The site on RelE, a bacterial addiction module toxin, poses a problem of mixed chemistry. Nonpolar side chains from its helices and a neighbouring strand lie among charged and polar ones, and the strand also offers backbone hydrogen-bonding groups. A binder has to cover the greasy parts while giving the polar groups partners to compensate for the water they lose. The binder here is a nanobody of 125 residues.

Target sequence: MYRIEYGKQAIKALRKMPKNMRHRIMEKVNTLASAPFYAANVKKLSGSENVYRLRVADWRIVYIVEDDRLLISIVKIDARGGVYK

Starting nanobody: EVQLVESGGGLVEAGGSLRLSCVASGLASSLKTMAWFRQVPGQEREFVSHILPDVDFTYYADSVKGRFTISRDNAKNAMYLQMNELKPDDTAVYYCAADRKPVMFGSVTNNAEFWGQGTQVTVSS

Modelled complex:
């Protein structure tokens, strides 16, 4: 139901990672379109308005849910500890 | 303004193949996502496939996985849908869609920024 947009940092990170991991992350992100809040491996970030984190293996995907616009913005994709920079 | 023109539809026997084309004009190099949708009259548009060339990512609806292949020719600002092993259930009007943002379309959403006029695909038994 939600439209999912990727930000510039997220696209840059996706381009740099191994292709198999890129595809795995993007397929998991697609599942957020129907269930952005309570999916497995999703956590709301404290002290923020509608910012969530999805974990896929060693990668963390930070996204914003704008419920009034039915929009999910993927704002950051990083490896845990920065190992894949 | 971006304009999308589909071609390649037609009548084909079950088990056959067709190749659809979508040519983008205007500011077509600014397109970050291109997609195919299809619609049977009286039903909602159904997502078929999309491609995000900047990240070399393609995605397919379960009903067409393994049978359909989406591709992009950036030099021609064209997108293709190779449809193999066609079934009568694939009969629909096929629409090209595009967006200037890198987006993932949900299976029930059709909120793409630009749309073509559609091309009919009819699969006979």
């Amino acid at each position: 139901m939600y439209r999912i947009e990727y930000g510039k940092q997220a696209i840059k990170a996706l381009r740099k990672m191994p292709k198999n991991m890129r595809h795995r992350i993007m397929e998991k992100v697609n599942t957020l379109a129907s269930a952005p809040f309570y999916a497995a491996n999703v956590k709301k970030l404290s002290g923020s308005e509608n910012v969530y984190r999805l974990r896929v293996a060693d990668w963390r995907i930070v996204y914003i849910v704008e419920d009034d616009r039915l929009l999910i913005s993927i704002v950051k994709i990083d490896a845990r500890g920065g190992v894949y920079k | 303004e971006v304009q999308l023109v589909e071609s390649g539809g037609g009548l084909v026997e079950a088990g056959g193949s067709l190749r659809l084309s979508c040519v983008a004009s205007g500011l077509a190099s600014s397109l970050k996502t291109m997609a195919w949708f299809r619609q049977v009259p009286g039903q909602e548009r159904e997502f078929v496939s999309h491609i995000l060339p900047d990240v070399d990512f393609t995605y397919y609806a379960d009903s067409v996985k393994g049978r359909f292949t989406i591709s992009r020719d950036n030099a021609k600002n064209a997108m293709y849908l190779q449809m193999n092993e066609l079934k009568p259930d694939d009969t629909a009007v096929y629409y090209c869609a595009a967006d200037r943002k890198p987006v993932m379309f949900g299976s029930v959403t059709n909120n793409a920024e630009f749309w073509g006029q559609g091309t009919q695909v009819t699969v006979s038994s």

Numbering runs sequentially along each chain, with no antibody numbering scheme. All structures and outcomes here are computed, so the verdicts reflect predictions rather than measured affinities.

At the start, two nanobody loops share the interface. In CDR2, Val55, Asp56, Phe57 and Tyr59 meet the target's helical residues. In CDR3, Pro102 and Met104 pair backbone to backbone with the target's Tyr6 and Ile4, while Asp99 and Lys101 form salt bridges with its Arg3 and Glu5. Each candidate carries one replacement and is compared with the parent, the best design so far.

The candidate D99A, in CDR3, comes out far behind in the prediction. Asp99 pairs with the target's Arg3, and alanine has neither the charge nor the reach to do so. No reliable pose emerges, so the new contacts are unknown, but the salt bridge plausibly helps anchor the loop. The starting design remains the parent.

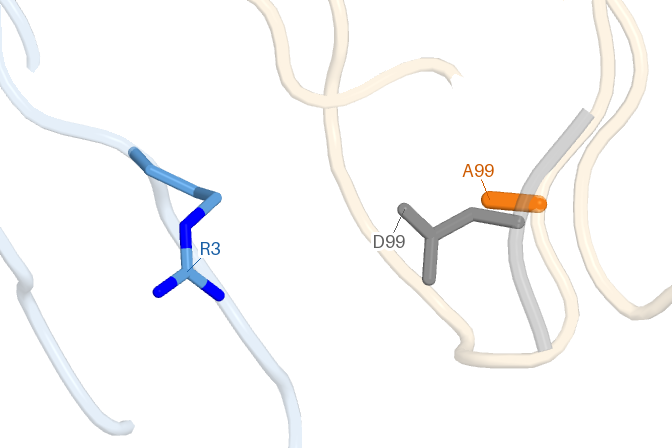
D99A beside the target's Arg3, with the old side chain in gray, the new one in orange and target residues in blue. Throughout, dashed lines are the polar contacts of just the one model drawn; the text goes by what most predictions agree on, which may be fewer bonds.

Y59H, in CDR2, is predicted to strengthen binding. Tyr59 packs against the target's Asn30 and hydrogen-bonds to it. His59 does both and adds a hydrogen bond to the target's Glu27, although the binder's Asp56 loses a backbone bond to the target's His23. A compact ring with two nitrogens may suit these polar neighbours better. This candidate becomes the parent.

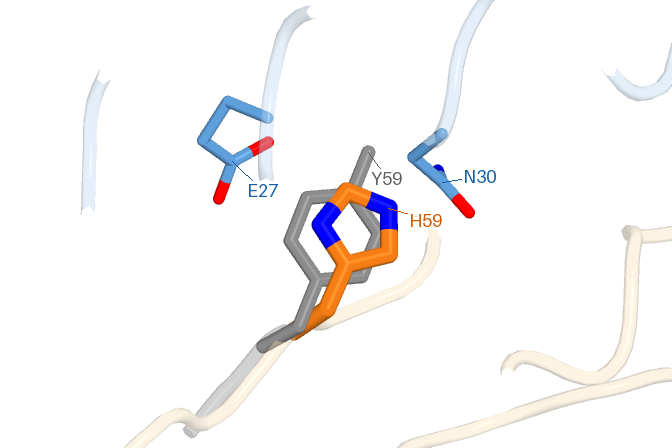
Y59H with Glu27 and Asn30 of the target.

With L52Y, also in CDR2, predicted binding weakens sharply. Leu52 only grazes the target's Met26, which could suggest room to grow, yet the tyrosine version cannot be placed with confidence. A broad, rigid ring may not fit where the branched leucine sits, and Leu52 stays.

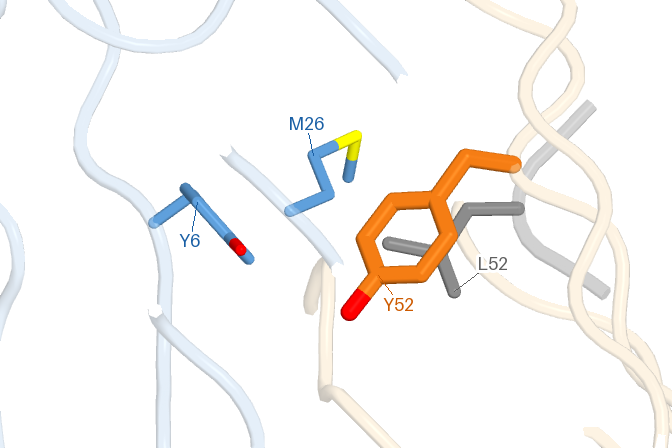
L52Y near the target's Tyr6 and Met26.

N110D leaves the prediction about level. Neither asparagine nor aspartate at this CDR3 position holds a steady contact with the target in these models. The added negative charge apparently finds no partner, so the parent is unchanged.

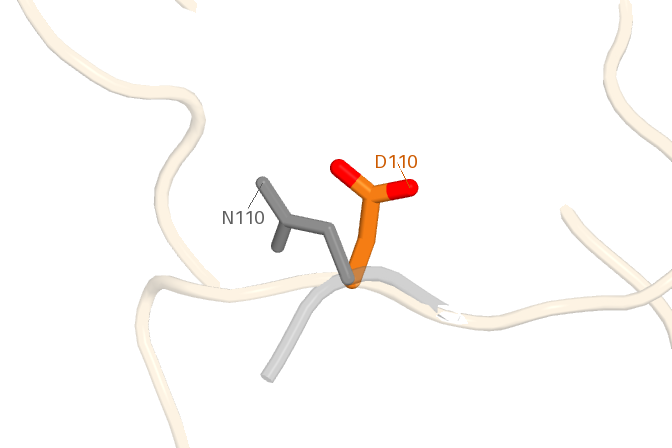
N110D, with no target residue close enough to be drawn.

Replacement F57W, in CDR2, comes out ahead in the prediction. Trp57 rests on the same target residues as Phe57, namely His23, Met26 and Glu27, while the binder's His59 gives up its bond to Glu27. With no new partner to explain the gain, the likely reason is that the larger indole covers this helical surface more fully. Trp57 joins His59 in the parent.

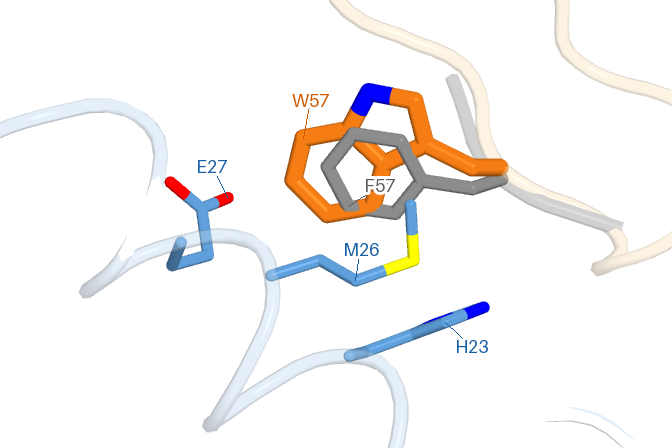
F57W against the target's His23, Met26 and Glu27.

D54W is predicted to weaken binding greatly. Asp54, in CDR2, only brushes the target's Arg15, and the tryptophan candidate has no dependable pose. Losing a negative charge near an arginine could matter, as could crowding or a change in loop shape; the contacts cannot distinguish these. Asp54 is retained.

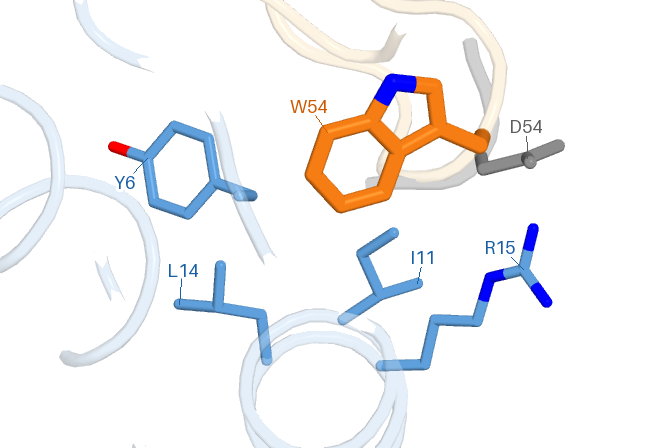
D54W with the target's Tyr6, Ile11, Leu14 and Arg15.

At the next CDR2 position, V55R falls far behind in the prediction. Val55 nestles against the target's Ile11, Leu14 and Met26, and its backbone hydrogen-bonds to the target's Arg22. The candidate yields no trustworthy pose. Arginine would probably force a long, charged side chain into a nonpolar patch bordered by positive residues. The parent keeps valine.

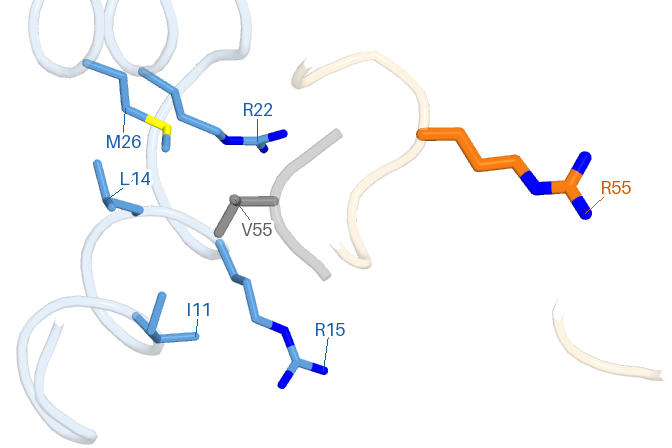
V55R laid onto the parent's pose, among the target's Ile11, Leu14, Arg15, Arg22 and Met26.

L52F comes out well behind in the prediction. Where Leu52 scarcely reaches the target's Met26, Phe52 packs against both Met26 and Tyr6, and the binder's Val55 gains packing on the target's Arg22. These extra contacts do not explain the loss. Since tyrosine also fares badly, the shared aromatic ring is a likelier cause than the hydroxyl. The replacement is dropped.

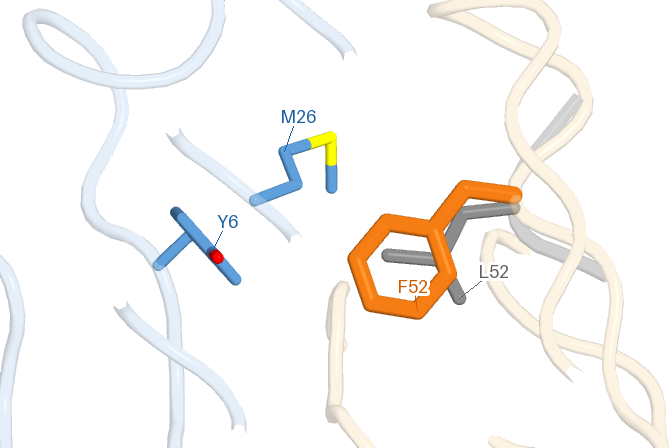
L52F alongside the target's Tyr6 and Met26.

For D56A, in CDR2, the model predicts weaker binding. In the parent as modelled here, Asp56 forms a salt bridge with the target's Lys19 and again shows a backbone bond to its His23. Ala56 keeps only a glancing contact with the target's Arg22. This basic stretch seems to favor an acidic partner, and Asp56 stays.

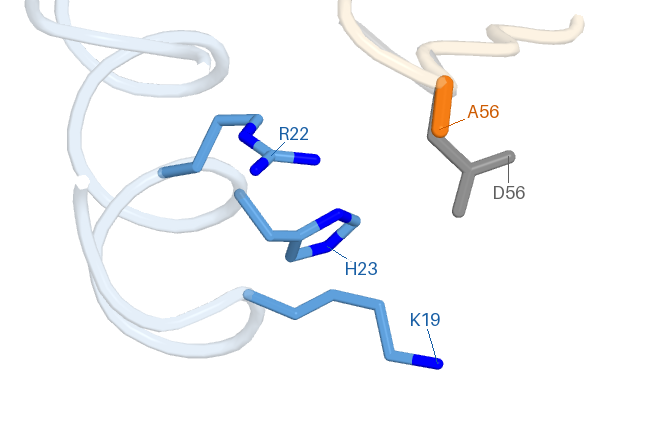
D56A near the target's Lys19, Arg22 and His23.

G106Y, in CDR3, moves ahead in the prediction. Gly106 has no lasting contact with the target, whereas Tyr106 packs against its Met1, Ile4, Asn30 and Ala33 and hydrogen-bonds to Asn30. The ring appears to occupy an unused, largely nonpolar patch between strand and helix.

CDR2 adjusts too. Leu52 now packs on the target's Tyr6 and Trp57 on its Asn30, while Asp56 switches its salt bridge from the target's Lys19 to Arg22. Val55 loses its backbone bond to Arg22, and His59 its bond to Asn30. The new parent carries Y59H/F57W/G106Y.

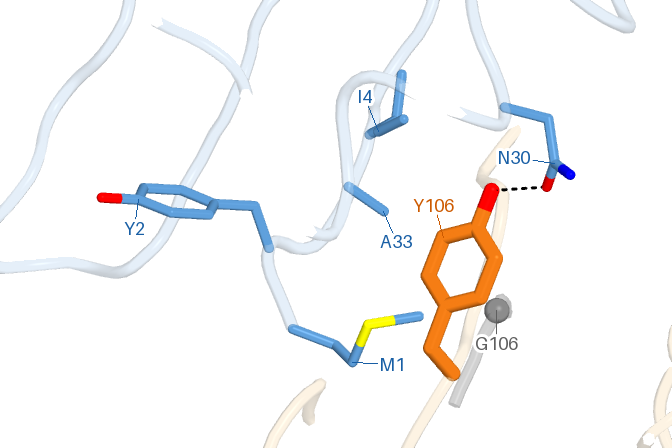
G106Y with the target's Met1, Tyr2, Ile4, Asn30 and Ala33.

The CDR3 replacement P102R is predicted to weaken binding. Arg102 preserves the backbone bond to the target's Tyr6 and the packing on its Ile11, but lacks proline's packing on Tyr6. The binder's Leu52 and Val55 also lose their packing on the target's Tyr6 and Leu14, respectively. Proline's compact, rigid ring may help organize this nonpolar cluster, and it remains in place.

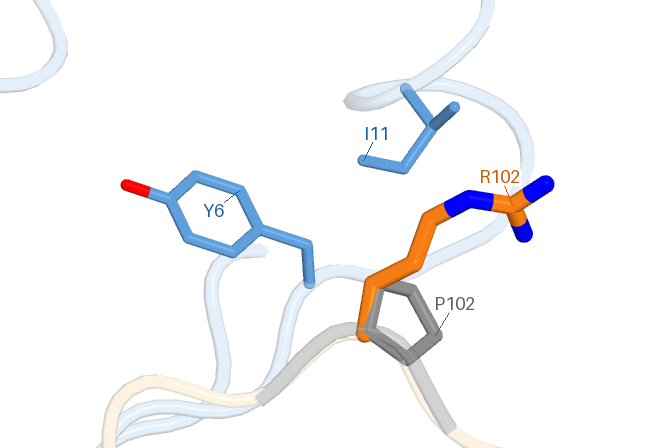
P102R beside the target's Tyr6 and Ile11.

Y106R comes out behind in the prediction. Tyrosine's packing and hydrogen bond give way to faint contacts with the target's Asn30 and Ser34. Elsewhere, the binder's Leu52 and Val103 lose packing on the target's Tyr6 and Glu5, and Asn110 loses a backbone bond that it makes to the target's Arg3 in this parent. Size alone seems insufficient, as a flexible, charged chain covers the patch poorly. Tyr106 is kept.

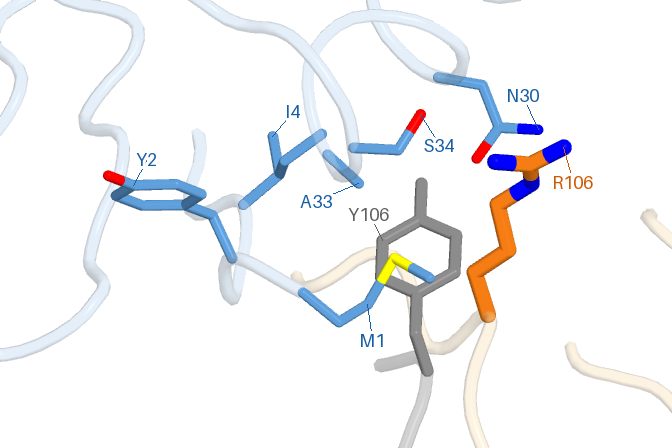
Y106R with the target's Met1, Tyr2, Ile4, Asn30, Ala33 and Ser34.

Tried again on the parent that has Tyr106, L52F brings a large predicted loss of binding. Phe52 adds the target's Met26 to leucine's contact with Tyr6. Around it, the binder's Asp54 gains a salt bridge to the target's Arg15, Val55 regains its backbone bond to Arg22, Asp56 returns from Arg22 to Lys19, and Trp57 leaves Asn30. The reshuffling suggests that the ring displaces CDR2, and shows that more contacts need not mean a better fit. Leu52 stays.

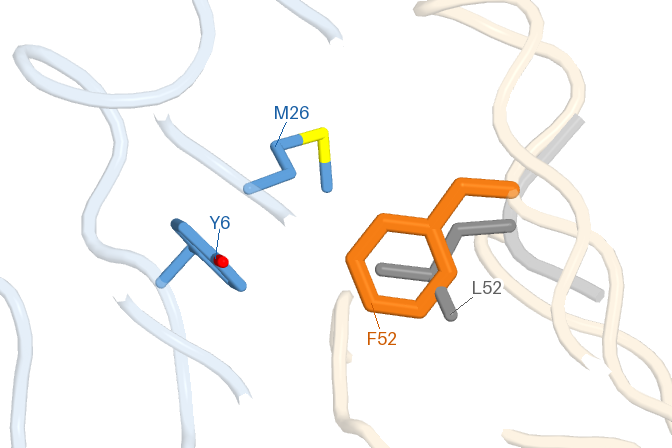
L52F in the Tyr106 parent, with the target's Tyr6 and Met26.

Y106F, which removes only a hydroxyl, trails the parent in the prediction. Phe106 still packs on the target's Met1, Ile4, Asn30 and Ala33, but the hydrogen bond to Asn30 disappears, as does the packing of the binder's Leu52 on the target's Tyr6. This comparison suggests that the hydroxyl contributes beyond what the ring supplies. The parent keeps tyrosine.

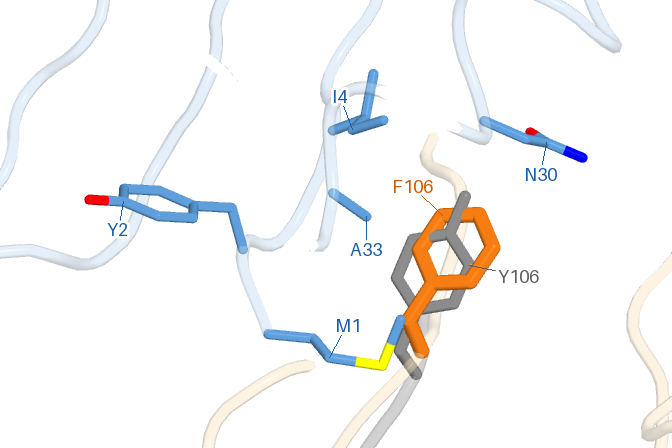
Y106F among the target's Met1, Tyr2, Ile4, Asn30 and Ala33.

D99E makes essentially no difference to predicted binding. Glu99 maintains the salt bridge with the target's Arg3, although the binder's Asn111 loses a backbone bond to that residue. Read alongside D99A, this implies that the negative charge matters more than the exact side-chain length. Asp99 is carried on.

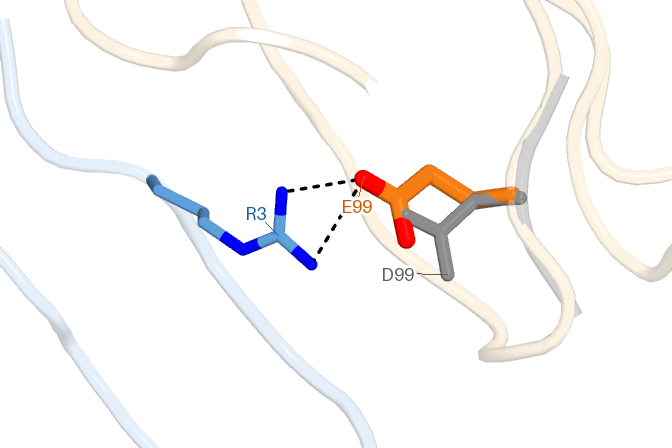
D99E next to the target's Arg3.

Predicted binding drops steeply with W57M. Trp57 spans the target's His23, Met26, Glu27 and Asn30; Met57 keeps the first two but trades the others for Lys19 and Arg22. The binder's Leu52 and Pro102 both lose packing on the target's Tyr6. Asp56 shifts from the target's Arg22 to Lys19, Val55 recovers its backbone bond to Arg22, and His59 gains packing on Met26. Given the order of tryptophan, phenylalanine and methionine outcomes, a broad, flat ring probably helps seat the loop. Trp57 is retained.

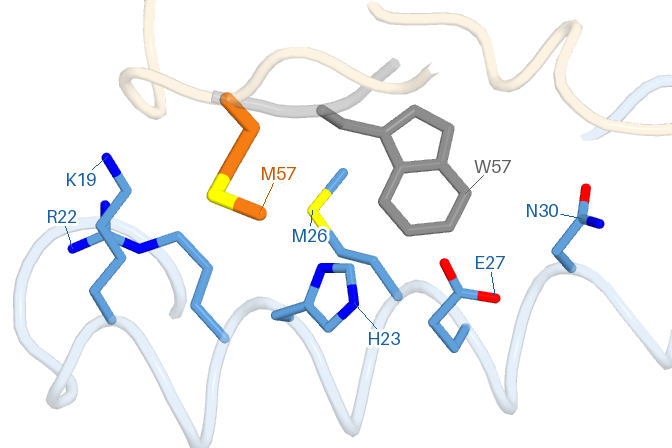
W57M with the target's Lys19, Arg22, His23, Met26, Glu27 and Asn30.

H59T lands far behind in the prediction. His59 by now only skims the target's Asn30, and Thr59 has no steady target contact, so direct interactions explain little. However, the binder's Trp57 loses its packing on Asn30 and Tyr106 its hydrogen bond there, while Asp56 exchanges the target's Arg22 for Lys19 and a backbone bond to His23. Histidine may support its neighbours in a way that the shorter threonine cannot, and it is kept.

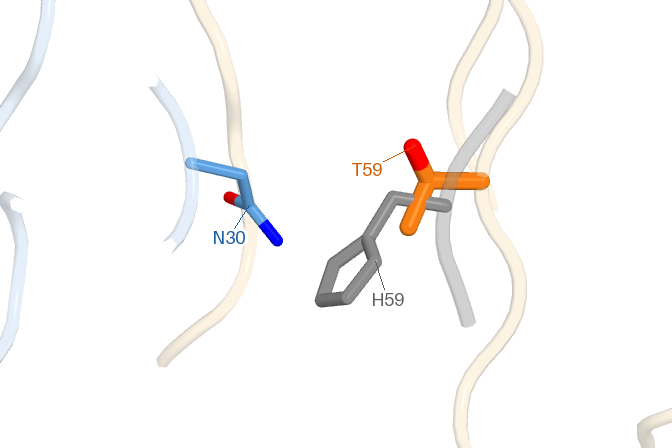
H59T near the target's Asn30.

The best design overall is Y59H/F57W/G106Y, which comes out far ahead of the start in the prediction and has a confidently modelled interface.

Final nanobody: EVQLVESGGGLVEAGGSLRLSCVASGLASSLKTMAWFRQVPGQEREFVSHILPDVDWTHYADSVKGRFTISRDNAKNAMYLQMNELKPDDTAVYYCAADRKPVMFYSVTNNAEFWGQGTQVTVSS

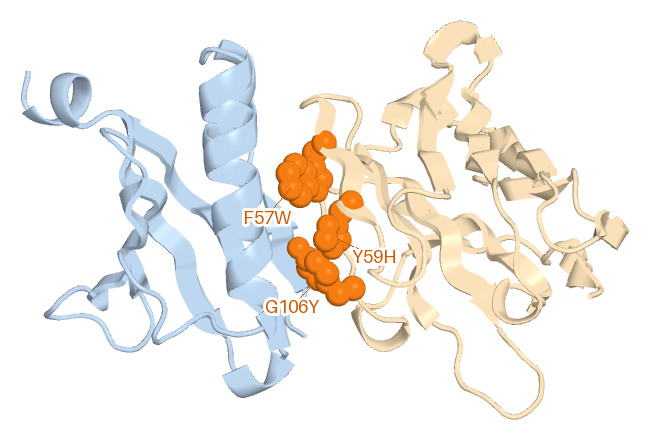
The whole final complex, with the target in pale blue, the binder in pale orange and the side chains that differ from the start as orange spheres.

Along RelE's strand, the predictions favor a CDR3 that pairs backbone to backbone through Pro102 and Met104, with an acid of either length at binder position 99 for the target's Arg3. Lys101, Val103 and Met104 also contact this strand, though their replacement is untested. At binder position 106, the preference is for tyrosine, offering a ring to the target's Met1, Ile4 and Ala33 and a hydroxyl to its Asn30.

On the helices, the predictions favor a small nonpolar residue at binder position 55 against the target's Ile11, Leu14 and Met26, an acid at 56 near its Lys19 and Arg22, and a broad aromatic at 57, with tryptophan the best of those tried. Histidine at 59, leucine at 52 and aspartate at 54 are worth keeping despite their modest contacts. The modelled changes to avoid are aromatic rings at binder positions 52 and 54, arginine at 55, 102 or 106, methionine at 57, threonine at 59, and removal of the negative charge at 56 or 99.